The target is a nuclear transport factor 2 family protein from Bacteroidota: MDKRAIAEAFSTGNFEPCLPYVTQETIWNTPGEQYLTGKGEIEAFCRTIAAYFASVTTDFRQLGVIEDDSGVAINGTAEFIRDGQLVSRASSCDVYRFDESNRIISIHSYCITERETPMSKKQPA

The starting binder is a nanobody (VHH): QVQLQESGGGLVQAGGSLRLSCAASGSISENDLFTWYRQAPGKQREWVATMADEDLIIYASSVEGRFTLSRDNAKNTVYLQMNSLKPEDTAVYYCNLMTPSGNYWGQGTQVTVSS

Here is the predicted structure of the unmutated complex.
């Protein structure tokens, strides 16, 4: 896979094709939340996230991609739906750096849950 | 709304054990992710362990083999059993629940391991 394809797969939660590109030196930093290092921790966390995503419906919309010879940045939005109801929206930006062999050096993930406007209507039961 | 309350922290000598609890109130799905984090003074918040379900529990390499995460669904509570504690385990331990409505955090419980 090329760098953009790896980044797009990872950002949409399609982790399995990405795992061969994760190394013992790869970092995954979600500032203010978590800092993972190495293939073992990243693969293990990807399994928990995949299990979580099996329990929700995610409507991800990619807004843009910026890339150069060594990196890819992807921003987008996601809507999370459980039991047929929209639960929340998030805006995201994932920044990837790669080595010359397309192995992942770093992933920096920024996810901001959108604040709801005060609700003026009740949802059906 | 989900509220999380940690308990069970305290002072313990190196080699000792503690059991932390994270009790959740409100509506929780069995598929929501419970995670323990810890933060020592002057350091980044560090991932400790995550439970996706009873068959998928993962640990940071620094605690694997010493810490055990378990869940009591009847009480909506997860437990972190910490054995063979070391001074470097000293931190505030935070419980996190990841849900589609957002991430919920407890206020933290202090664990101090003396040499």
């Amino acid at each position: 896979m090329d760098k953009r394809a790896i980044a797009e797969a990872f950002s949409t939660g399609n982790f399995e094709p990405c795992l061969p590109y994760v190394t013992q030196e790869t970092i995954w930093n979600t500032p203010g939340e978590q800092y993972l290092t190495g293939k073992g921790e990243i693969e293990a966390f990807c399994r928990t996230i995949a299990a979580y995503f099996a329990s929700v419906t995610t409507d991800f919309r990619q807004l843009g991609v910026i890339e150069d010879d060594s990196g890819v940045a992807i921003n987008g939005t996601a809507e999370f739906i459980r039991d047929g109801q929209l639960v929340s929206r998030a805006s995201s930006c994932d920044v990837y750096r790669f080595d010359e062999s397309n192995r992942i050096i770093s992933i920096h993930s920024y996810c901001i849950t959108e604040r709801e406007t005060p609700m003026s209507k009740k949802q059906p039961a | 709304q989900v509220q999380l309350q940690e308990s069970g922290g305290g002072l313990v000598q190196a080699g000792g054990s503690l059991r932390l609890s994270c009790a959740a109130s409100g509506s929780i799905s069995e598929n929501d992710l419970f995670t323990w984090y810890r933060q020592a003074p002057g350091k980044q918040r560090e991932w400790v362990a995550t439970m996706a379900d009873e068959d998928l529990i993962i640990y940071a390499s620094s605690v694997e083999g010493r810490f055990t995460l378990s869940r009591d669904n009847a009480k909506n509570t997860v437990y972190l059993q910490m054995n063979s504690l070391k001074p470097e385990d000293t931190a505030v331990y935070y419980c996190n629940l990841m849900t589609p409505s957002g991430n919920y955090w407890g206020q933290g419980t202090q664990v101090t391991v003396s040499s």

In the starting complex, CDR2 lies along a target helix bearing Ala44, Phe45 and Thr48, while CDR1 and CDR3 converge around target Tyr52 and Arg82. The framework meets target Glu33, Gln34, Leu36 and Glu41. All structures and substitution effects described here are computed rather than measured.

Numbering is sequential along each chain, not by an antibody scheme, and residues belong to the binder unless identified as the target's. Each variant is compared with its parent, the best design so far.

## Variant 1

In p.Thr50Asp + p.Met98Ile + p.Pro100His, the original threonine touches target Thr48, the methionine target Ile49 and Tyr52, and the proline target Tyr52, Val56, Arg82 and Val87. Predicted binding is sharply reduced, and no reliable pose emerges. Burying a charge or crowding the proline's niche could be responsible.

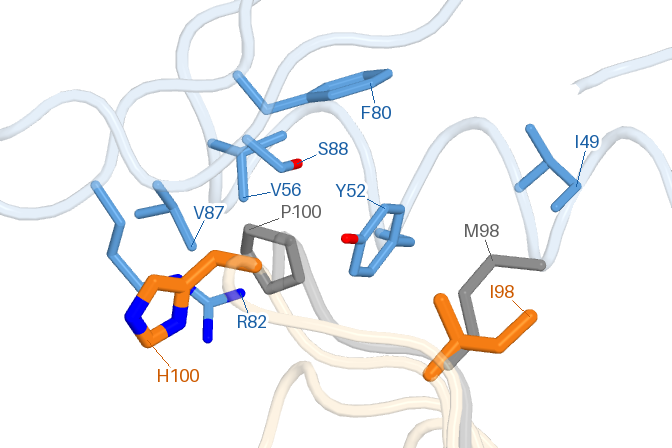
Substitutions p.Pro100His + p.Met98Ile, overlaid on the parent's pose near target Ile49, Tyr52 and Val87, with old side chains gray, new ones orange and target residues blue. Here and below, any dashes link polar atoms that lie close in one sampled model; only those that persist from model to model count as bonds in the text.

## Variant 2

Next, p.Leu33Ile + p.Leu56Trp + p.Ile58Val alters residues resting, respectively, on target Ile49 and Tyr52, Arg47 and Thr48, and Ala44, Phe45 and Thr48. The modelled interface is likely far worse than the parent's, and its geometry is uncertain. All three remain hydrophobic, suggesting that shape matters.

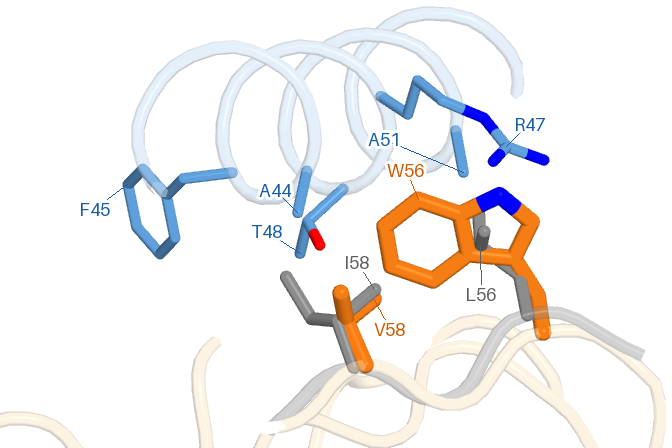
Substitutions p.Leu56Trp + p.Ile58Val beside target Ala44, Arg47 and Thr48.

## Variant 3

With p.Ile58Tyr + p.Thr99Leu, the helix-facing isoleucine changes alongside a threonine whose backbone hydrogen-bonds to target Tyr52. Engagement is predicted to be impaired. Leu99 keeps that bond, but Tyr58 misses target Phe45, and Leu56 loses target Arg47 and Thr48. The larger ring may push CDR2 off the helix.

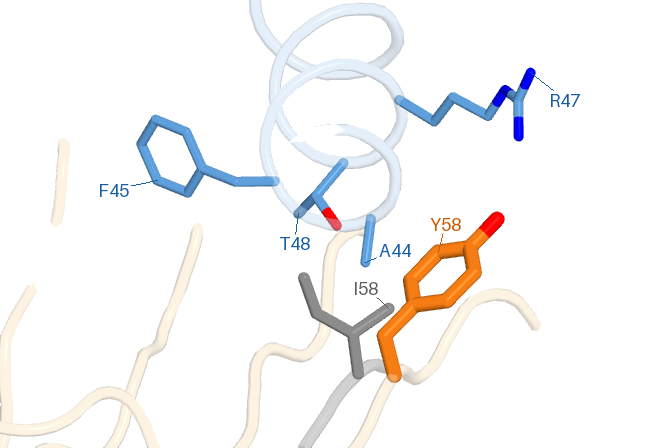
Substitution p.Ile58Tyr beside target Ala44, Phe45 and Thr48.

## Variant 4

The pair p.Asp32Gly + p.Pro100Ser replaces the aspartate salt-bridged to target Arg82 and the proline packed against that same arginine. Computed binding falls steeply, without a dependable pose. Glycine cannot pair with the charge, and serine lacks proline's rigid, nonpolar ring; either loss might suffice.

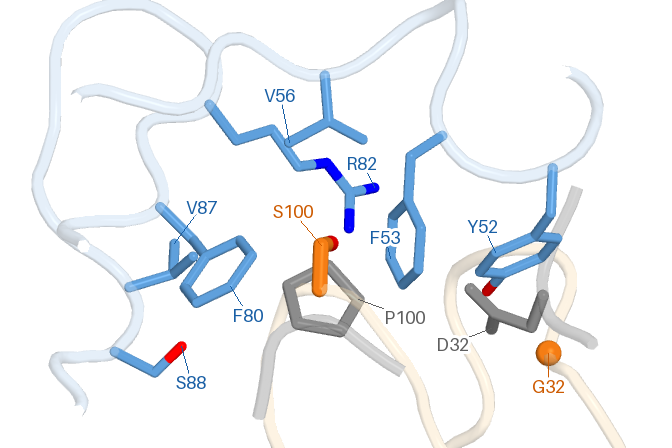
Substitutions p.Pro100Ser + p.Asp32Gly near target Tyr52, Arg82 and Val87.

## Variant 5

In p.Ser29Arg + p.Thr99Pro + p.Pro100Gln, a serine grazing target Arg82 changes together with two CDR3 residues whose backbones bond to target Tyr52 and Ser88. The predicted interface is much poorer than the parent's, with no trustworthy placement. Moving the proline may reshape the loop, and Arg29 could repel target Arg82.

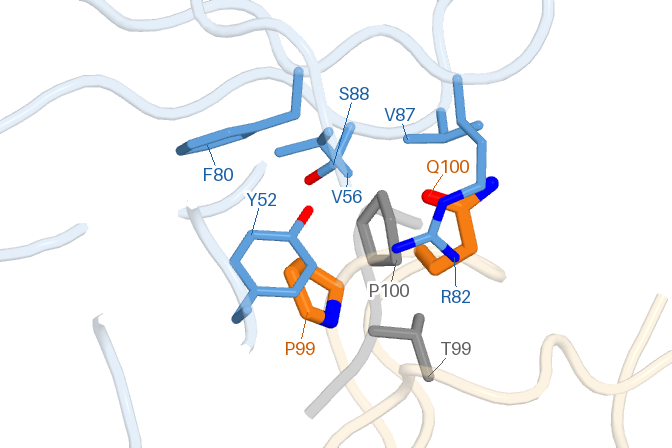
Substitutions p.Pro100Gln + p.Thr99Pro near target Tyr52, Val56 and Ser88.

## Variant 6

The set p.Leu33Trp + p.Leu56Trp + p.Ile58Leu revisits three aliphatic residues lining the target helix from Ala44 to Tyr52. Engagement is expected to be severely impaired, and the pose is unresolved. Two tryptophans may be more than this face can accommodate.

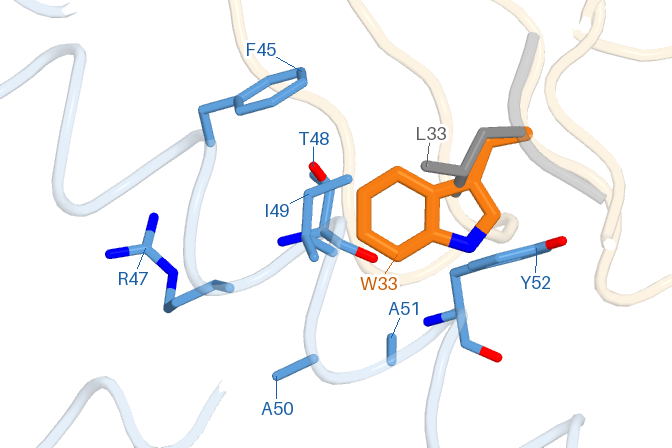
Substitution p.Leu33Trp, overlaid on the parent's pose near target Thr48, Ile49 and Tyr52.

## Variant 7

Three conservative changes, p.Asn31Gln + p.Asp32Glu + p.Ser101Thr, affect a contact with target Ser55, the salt bridge to target Arg82, and a glancing approach to target Val87 and Ser88. Predicted binding drops greatly, leaving no credible pose. Glutamate retains the charge, so the salt bridge may depend on side-chain length, although the other substitutions could be responsible.

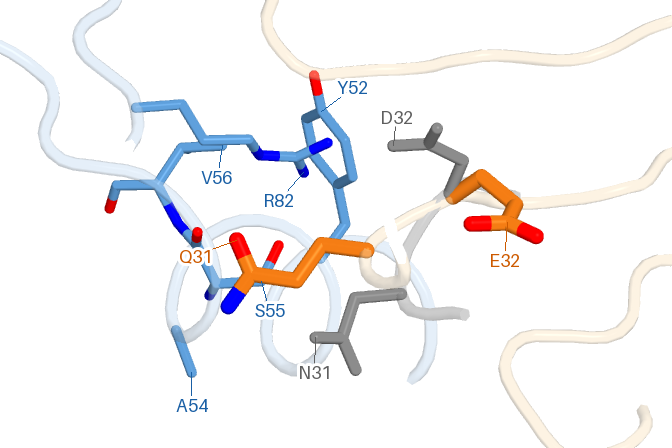
Substitutions p.Asn31Gln + p.Asp32Glu, overlaid on the parent's pose near target Ser55 and Arg82.

## Variant 8

In p.Asn31Tyr + p.Leu56Phe + p.Ile58Val, the outgoing asparagine touches target Ser55, and the two CDR2 residues flank target Thr48. The modelled interface is about equal to that of the parent, which is retained. Tyr31 and Phe56 keep their predecessors' partners, while Val58 loses target Phe45 and Met98 loses target Ile49. Positions 31 and 56 seem to have room for a ring, and Val58 alone is unlikely to explain variant 2.

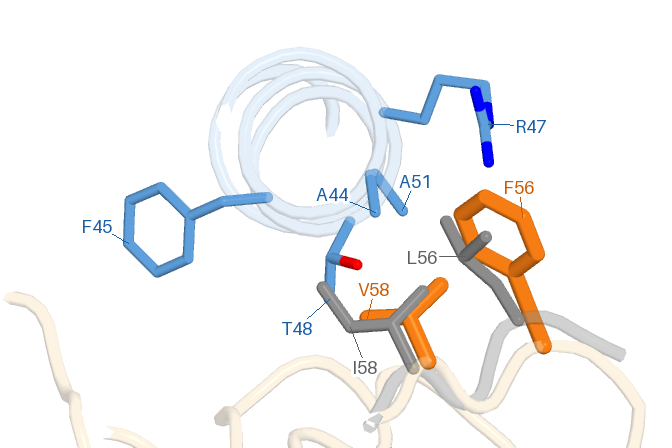
Substitutions p.Ile58Val + p.Leu56Phe beside target Ala44, Arg47 and Thr48.

## Variant 9

Before p.Ser29Tyr + p.Ile58Ser + p.Met98Leu, the serine only brushes target Arg82, the isoleucine covers target Ala44, Phe45 and Thr48, and the methionine meets target Ile49 and Tyr52. Engagement is predicted to be enhanced, and this variant becomes the parent.

Tyr29 packs against target Arg82 and hydrogen-bonds to target Asp83, Ser58 bonds to the backbone of target Ala44, and Leu98 retains target Tyr52. In the framework, Trp47 reaches target Phe45, and Arg45 pairs backbone to backbone with target Tyr35. A smaller residue at 58 may let the framework settle closer, though no substitution can be credited individually.

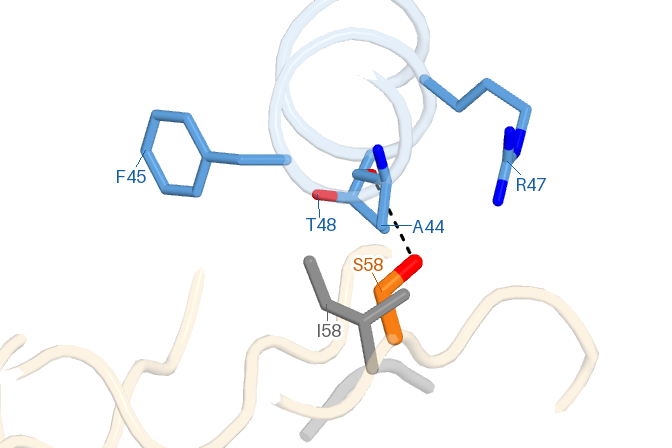
Substitution p.Ile58Ser beside target Ala44, Phe45 and Thr48.

## Variant 10

The combination p.Asp32Thr + p.Leu33Tyr + p.Leu98Phe replaces the partner of target Arg82 and both leucines touching target Tyr52. Computed binding is heavily reduced, and the binder has no convincing placement. The charge pair is no longer possible, and two added rings may crowd the target tyrosine.

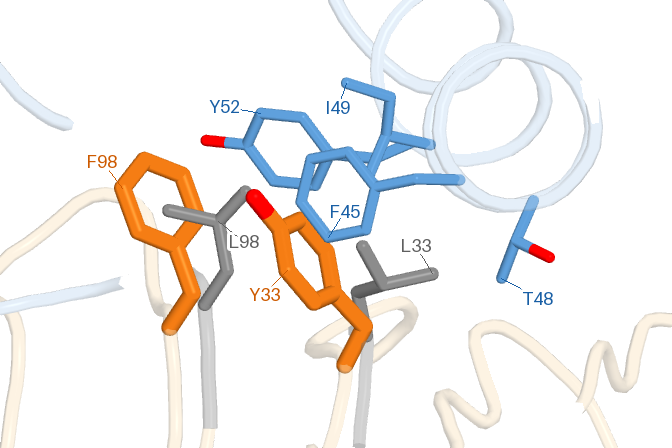
Substitutions p.Leu33Tyr + p.Leu98Phe near target Ile49 and Tyr52.

## Variant 11

In p.Asn31Gly + p.Asp32Ile + p.Ser58Gly, the residues removed contact target Ser55, Arg82 and Ala44, respectively. The predicted interface is far inferior to the parent's, with no settled pose. Losing both the salt bridge and the serine hydroxyl plausibly deprives two separate patches of polar anchors.

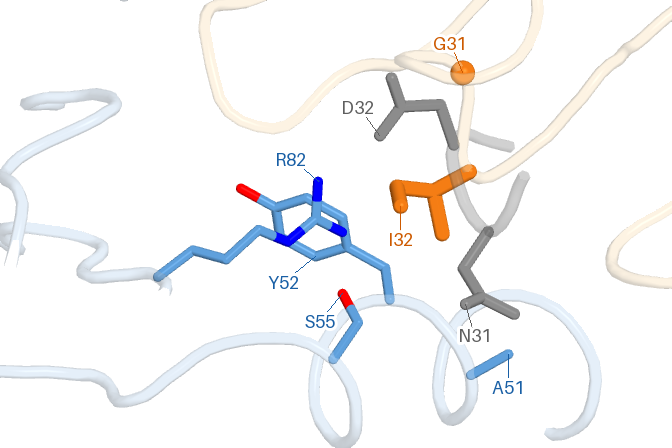
Substitutions p.Asp32Ile + p.Asn31Gly near target Ser55 and Arg82.

## Variant 12

With p.Leu33Ile + p.Ser58Arg + p.Ser101Gly, the changes fall on the leucine against target Ile49 and Tyr52, the serine bonded to target Ala44, and a serine skimming target Val87, Ser88 and Thr113. Engagement is expected to suffer badly, and no pose is well supported. Arginine may be too long for position 58, and isoleucine's branching may suit position 33 poorly.

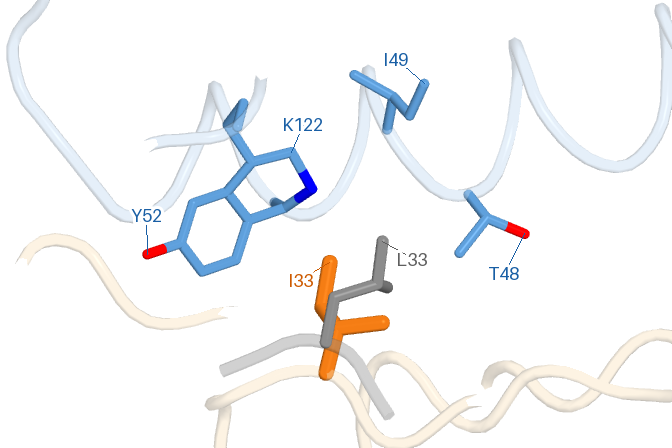
Substitution p.Leu33Ile near target Thr48, Ile49 and Tyr52.

## Variant 13

In p.Phe34Trp + p.Leu56Asn, the phenylalanine has no stable target contact, and the leucine rests on target Thr48. Predicted binding improves, making this the new parent. Asn56 packs against target Ala51, while target Thr48 gains a hydrogen bond from Ser58 and loses its packing with Ala52. CDR2 may sit more favorably on the helix, but Trp34, also without steady contact, could contribute indirectly.

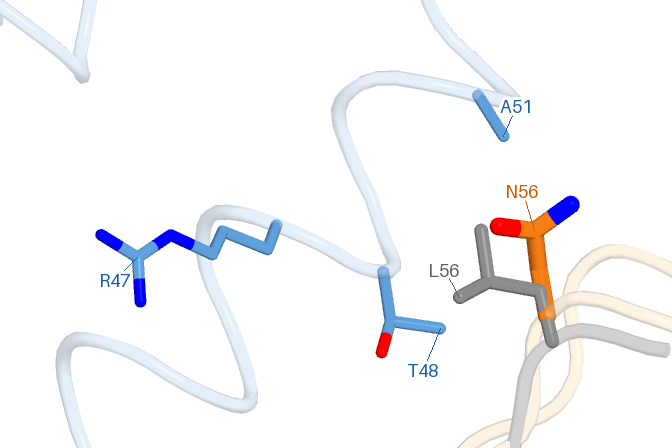
Substitution p.Leu56Asn beside target Thr48 and Ala51.

## Variant 14

The set p.Tyr29Asn + p.Leu98Tyr + p.Pro100Val replaces the tyrosine against target Arg82 and Asp83, the leucine on target Tyr52, and the proline among target Val56, Arg82 and Val87. The modelled interface is much worse than the parent's.

Tyr98 keeps target Tyr52, and Val100 even adds contacts with target Phe80 and Tyr52. However, Asn29 loses target Asp83, and the framework loses hydrogen bonds to target Gln34 and Tyr35. Local gains apparently fail to offset disruption elsewhere.

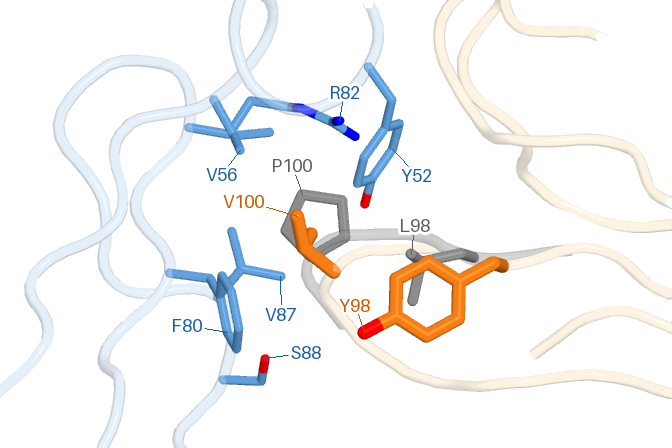
Substitutions p.Pro100Val + p.Leu98Tyr near target Tyr52, Phe80 and Val87.

## Variant 15

In p.Ser58Arg + p.Leu98Ile, the serine touches target Ala44 and bonds to target Thr48, while the leucine meets target Tyr52. Engagement is predicted to be greatly impaired, with no reliable geometry. Both incoming residues appeared in earlier unfavorable combinations, so crowding at 58 cannot be separated from altered branching at 98.

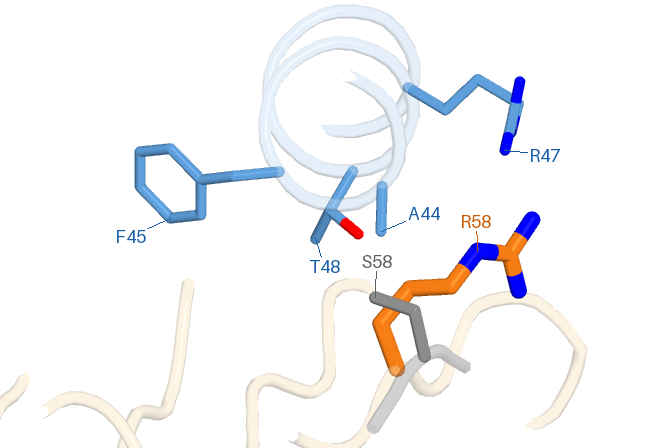
Substitution p.Ser58Arg beside target Ala44 and Thr48.

## Variant 16

The pair p.Glu30Asp + p.Ala52Leu changes a glutamate without a steady partner and an alanine just within reach of target Thr48, Ala51 and Tyr52. Computed binding is essentially unchanged, so the parent stays. Leu52 packs against target Ala51 and Tyr52, and Asn31 gains hydrogen bonds to target Ser55 and Arg82. Why these additions bring no benefit is unclear.

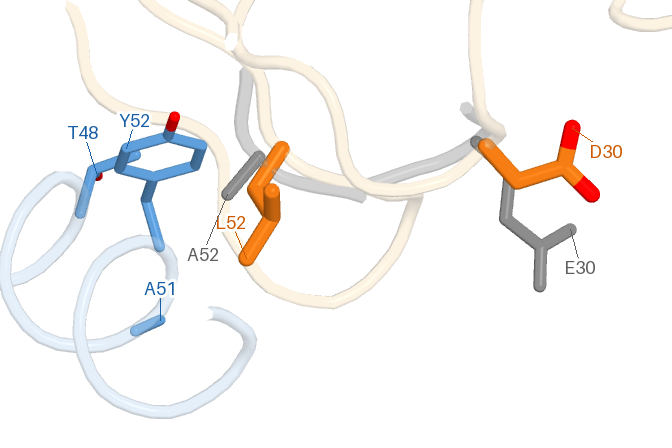
Substitutions p.Ala52Leu + p.Glu30Asp, shown with target Thr48, Ala51 and Tyr52.

## Variant 17

In p.Tyr29Glu + p.Leu33Asn + p.Ile57Lys, the tyrosine engages target Arg82 and Asp83, the leucine covers target Ile49 and Tyr52, and the isoleucine grazes target Thr48. The predicted interface falls far below the parent's and cannot be placed with confidence. Asparagine is probably too polar for that hydrophobic patch, and glutamate may repel target Asp83.

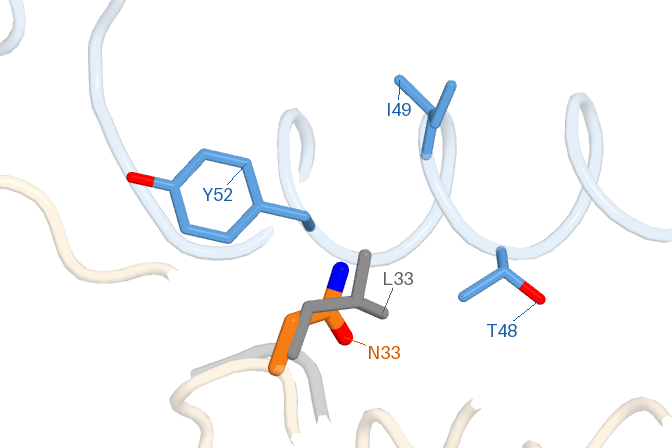
Substitution p.Leu33Asn near target Ile49 and Tyr52.

## Variant 18

With p.Thr50Glu + p.Ala52Glu + p.Pro100Ala, two small residues near target Thr48 change along with the proline against target Val56, Arg82 and Val87. Engagement is expected to weaken drastically, and the pose is indeterminate. Two carboxylates would be costly to bury against this uncharged patch, while alanine may underfill the proline's niche.

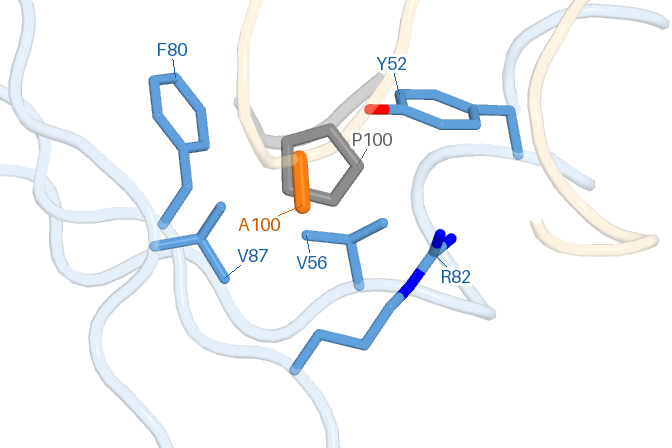
Substitution p.Pro100Ala, overlaid on the parent's pose near target Val56, Arg82 and Val87.

## Variant 19

In p.Ile28Val + p.Asn31Arg + p.Asn103Ser, the isoleucine makes no consistent contact, Asn31 touches target Ser55, and Asn103 hydrogen-bonds to target Glu33. Predicted binding improves, and the substitutions are kept.

Arg31 and Ser103 retain those partners, and Val28 still has none. Trp105 gains a hydrogen bond to target Glu33, while Arg45 loses target Glu33 and Tyr35. The shorter serine may give Trp105 better access to the carboxylate, although its effect is not isolated.

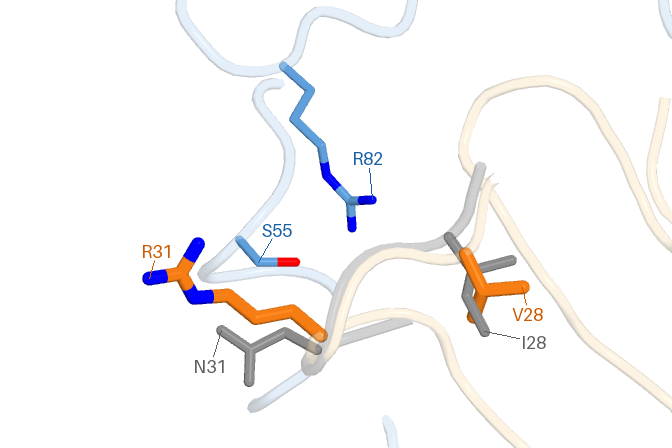
Substitutions p.Asn31Arg + p.Ile28Val, shown with target Ser55 and Arg82.

## The resulting design

The best design overall is variant 19: QVQLQESGGGLVQAGGSLRLSCAASGSVYERDLWTWYRQAPGKQREWVATMADEDNISYASSVEGRFTLSRDNAKNTVYLQMNSLKPEDTAVYYCNLLTPSGSYWGQGTQVTVSS

It combines the substitutions of variants 9, 13 and 19. Its predicted binding is far better than that of the starting nanobody, with moderate confidence in the modelled interface.

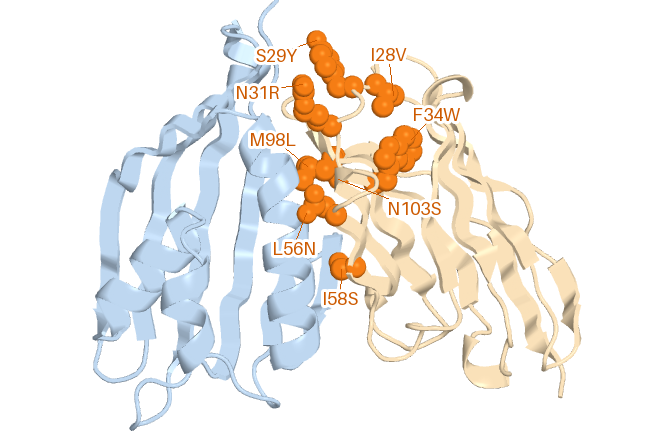
The final complex, with the target pale blue, the binder pale orange, and side chains that differ from the start as orange spheres.

Because substitutions were always combined, preferences at single positions remain inferences. The predictions favor keeping a core of Asp32 paired with target Arg82, Leu33 against target Ile49 and Tyr52, and Pro100 among target Tyr52, Val56, Arg82 and Val87. Every variant altering one of these is predicted to bind far worse, even when the change is conservative. CDR3 also supplies backbone hydrogen bonds, from Thr99 to target Tyr52 and from Pro100 to target Ser88.

Around this core, the predictions favor tyrosine at 29 against target Arg82, leucine at 98 against target Tyr52, and compact, neutral polar residues along the helix: Thr50, Asn56 and Ser58. Target Glu33 takes hydrogen bonds from Ser103 and Trp105, while framework Tyr37 and Trp47 provide aromatic packing around target Gln34 and Phe45. Position 31 tolerates larger side chains, including tyrosine and arginine.

The substitutions to avoid, on this computed evidence, are acids at 50 or 52, tryptophan at 56, bulky residues at 58, and isoleucine or aromatics at 98. The predictions favor preserving the fit of the core over simply adding contacts.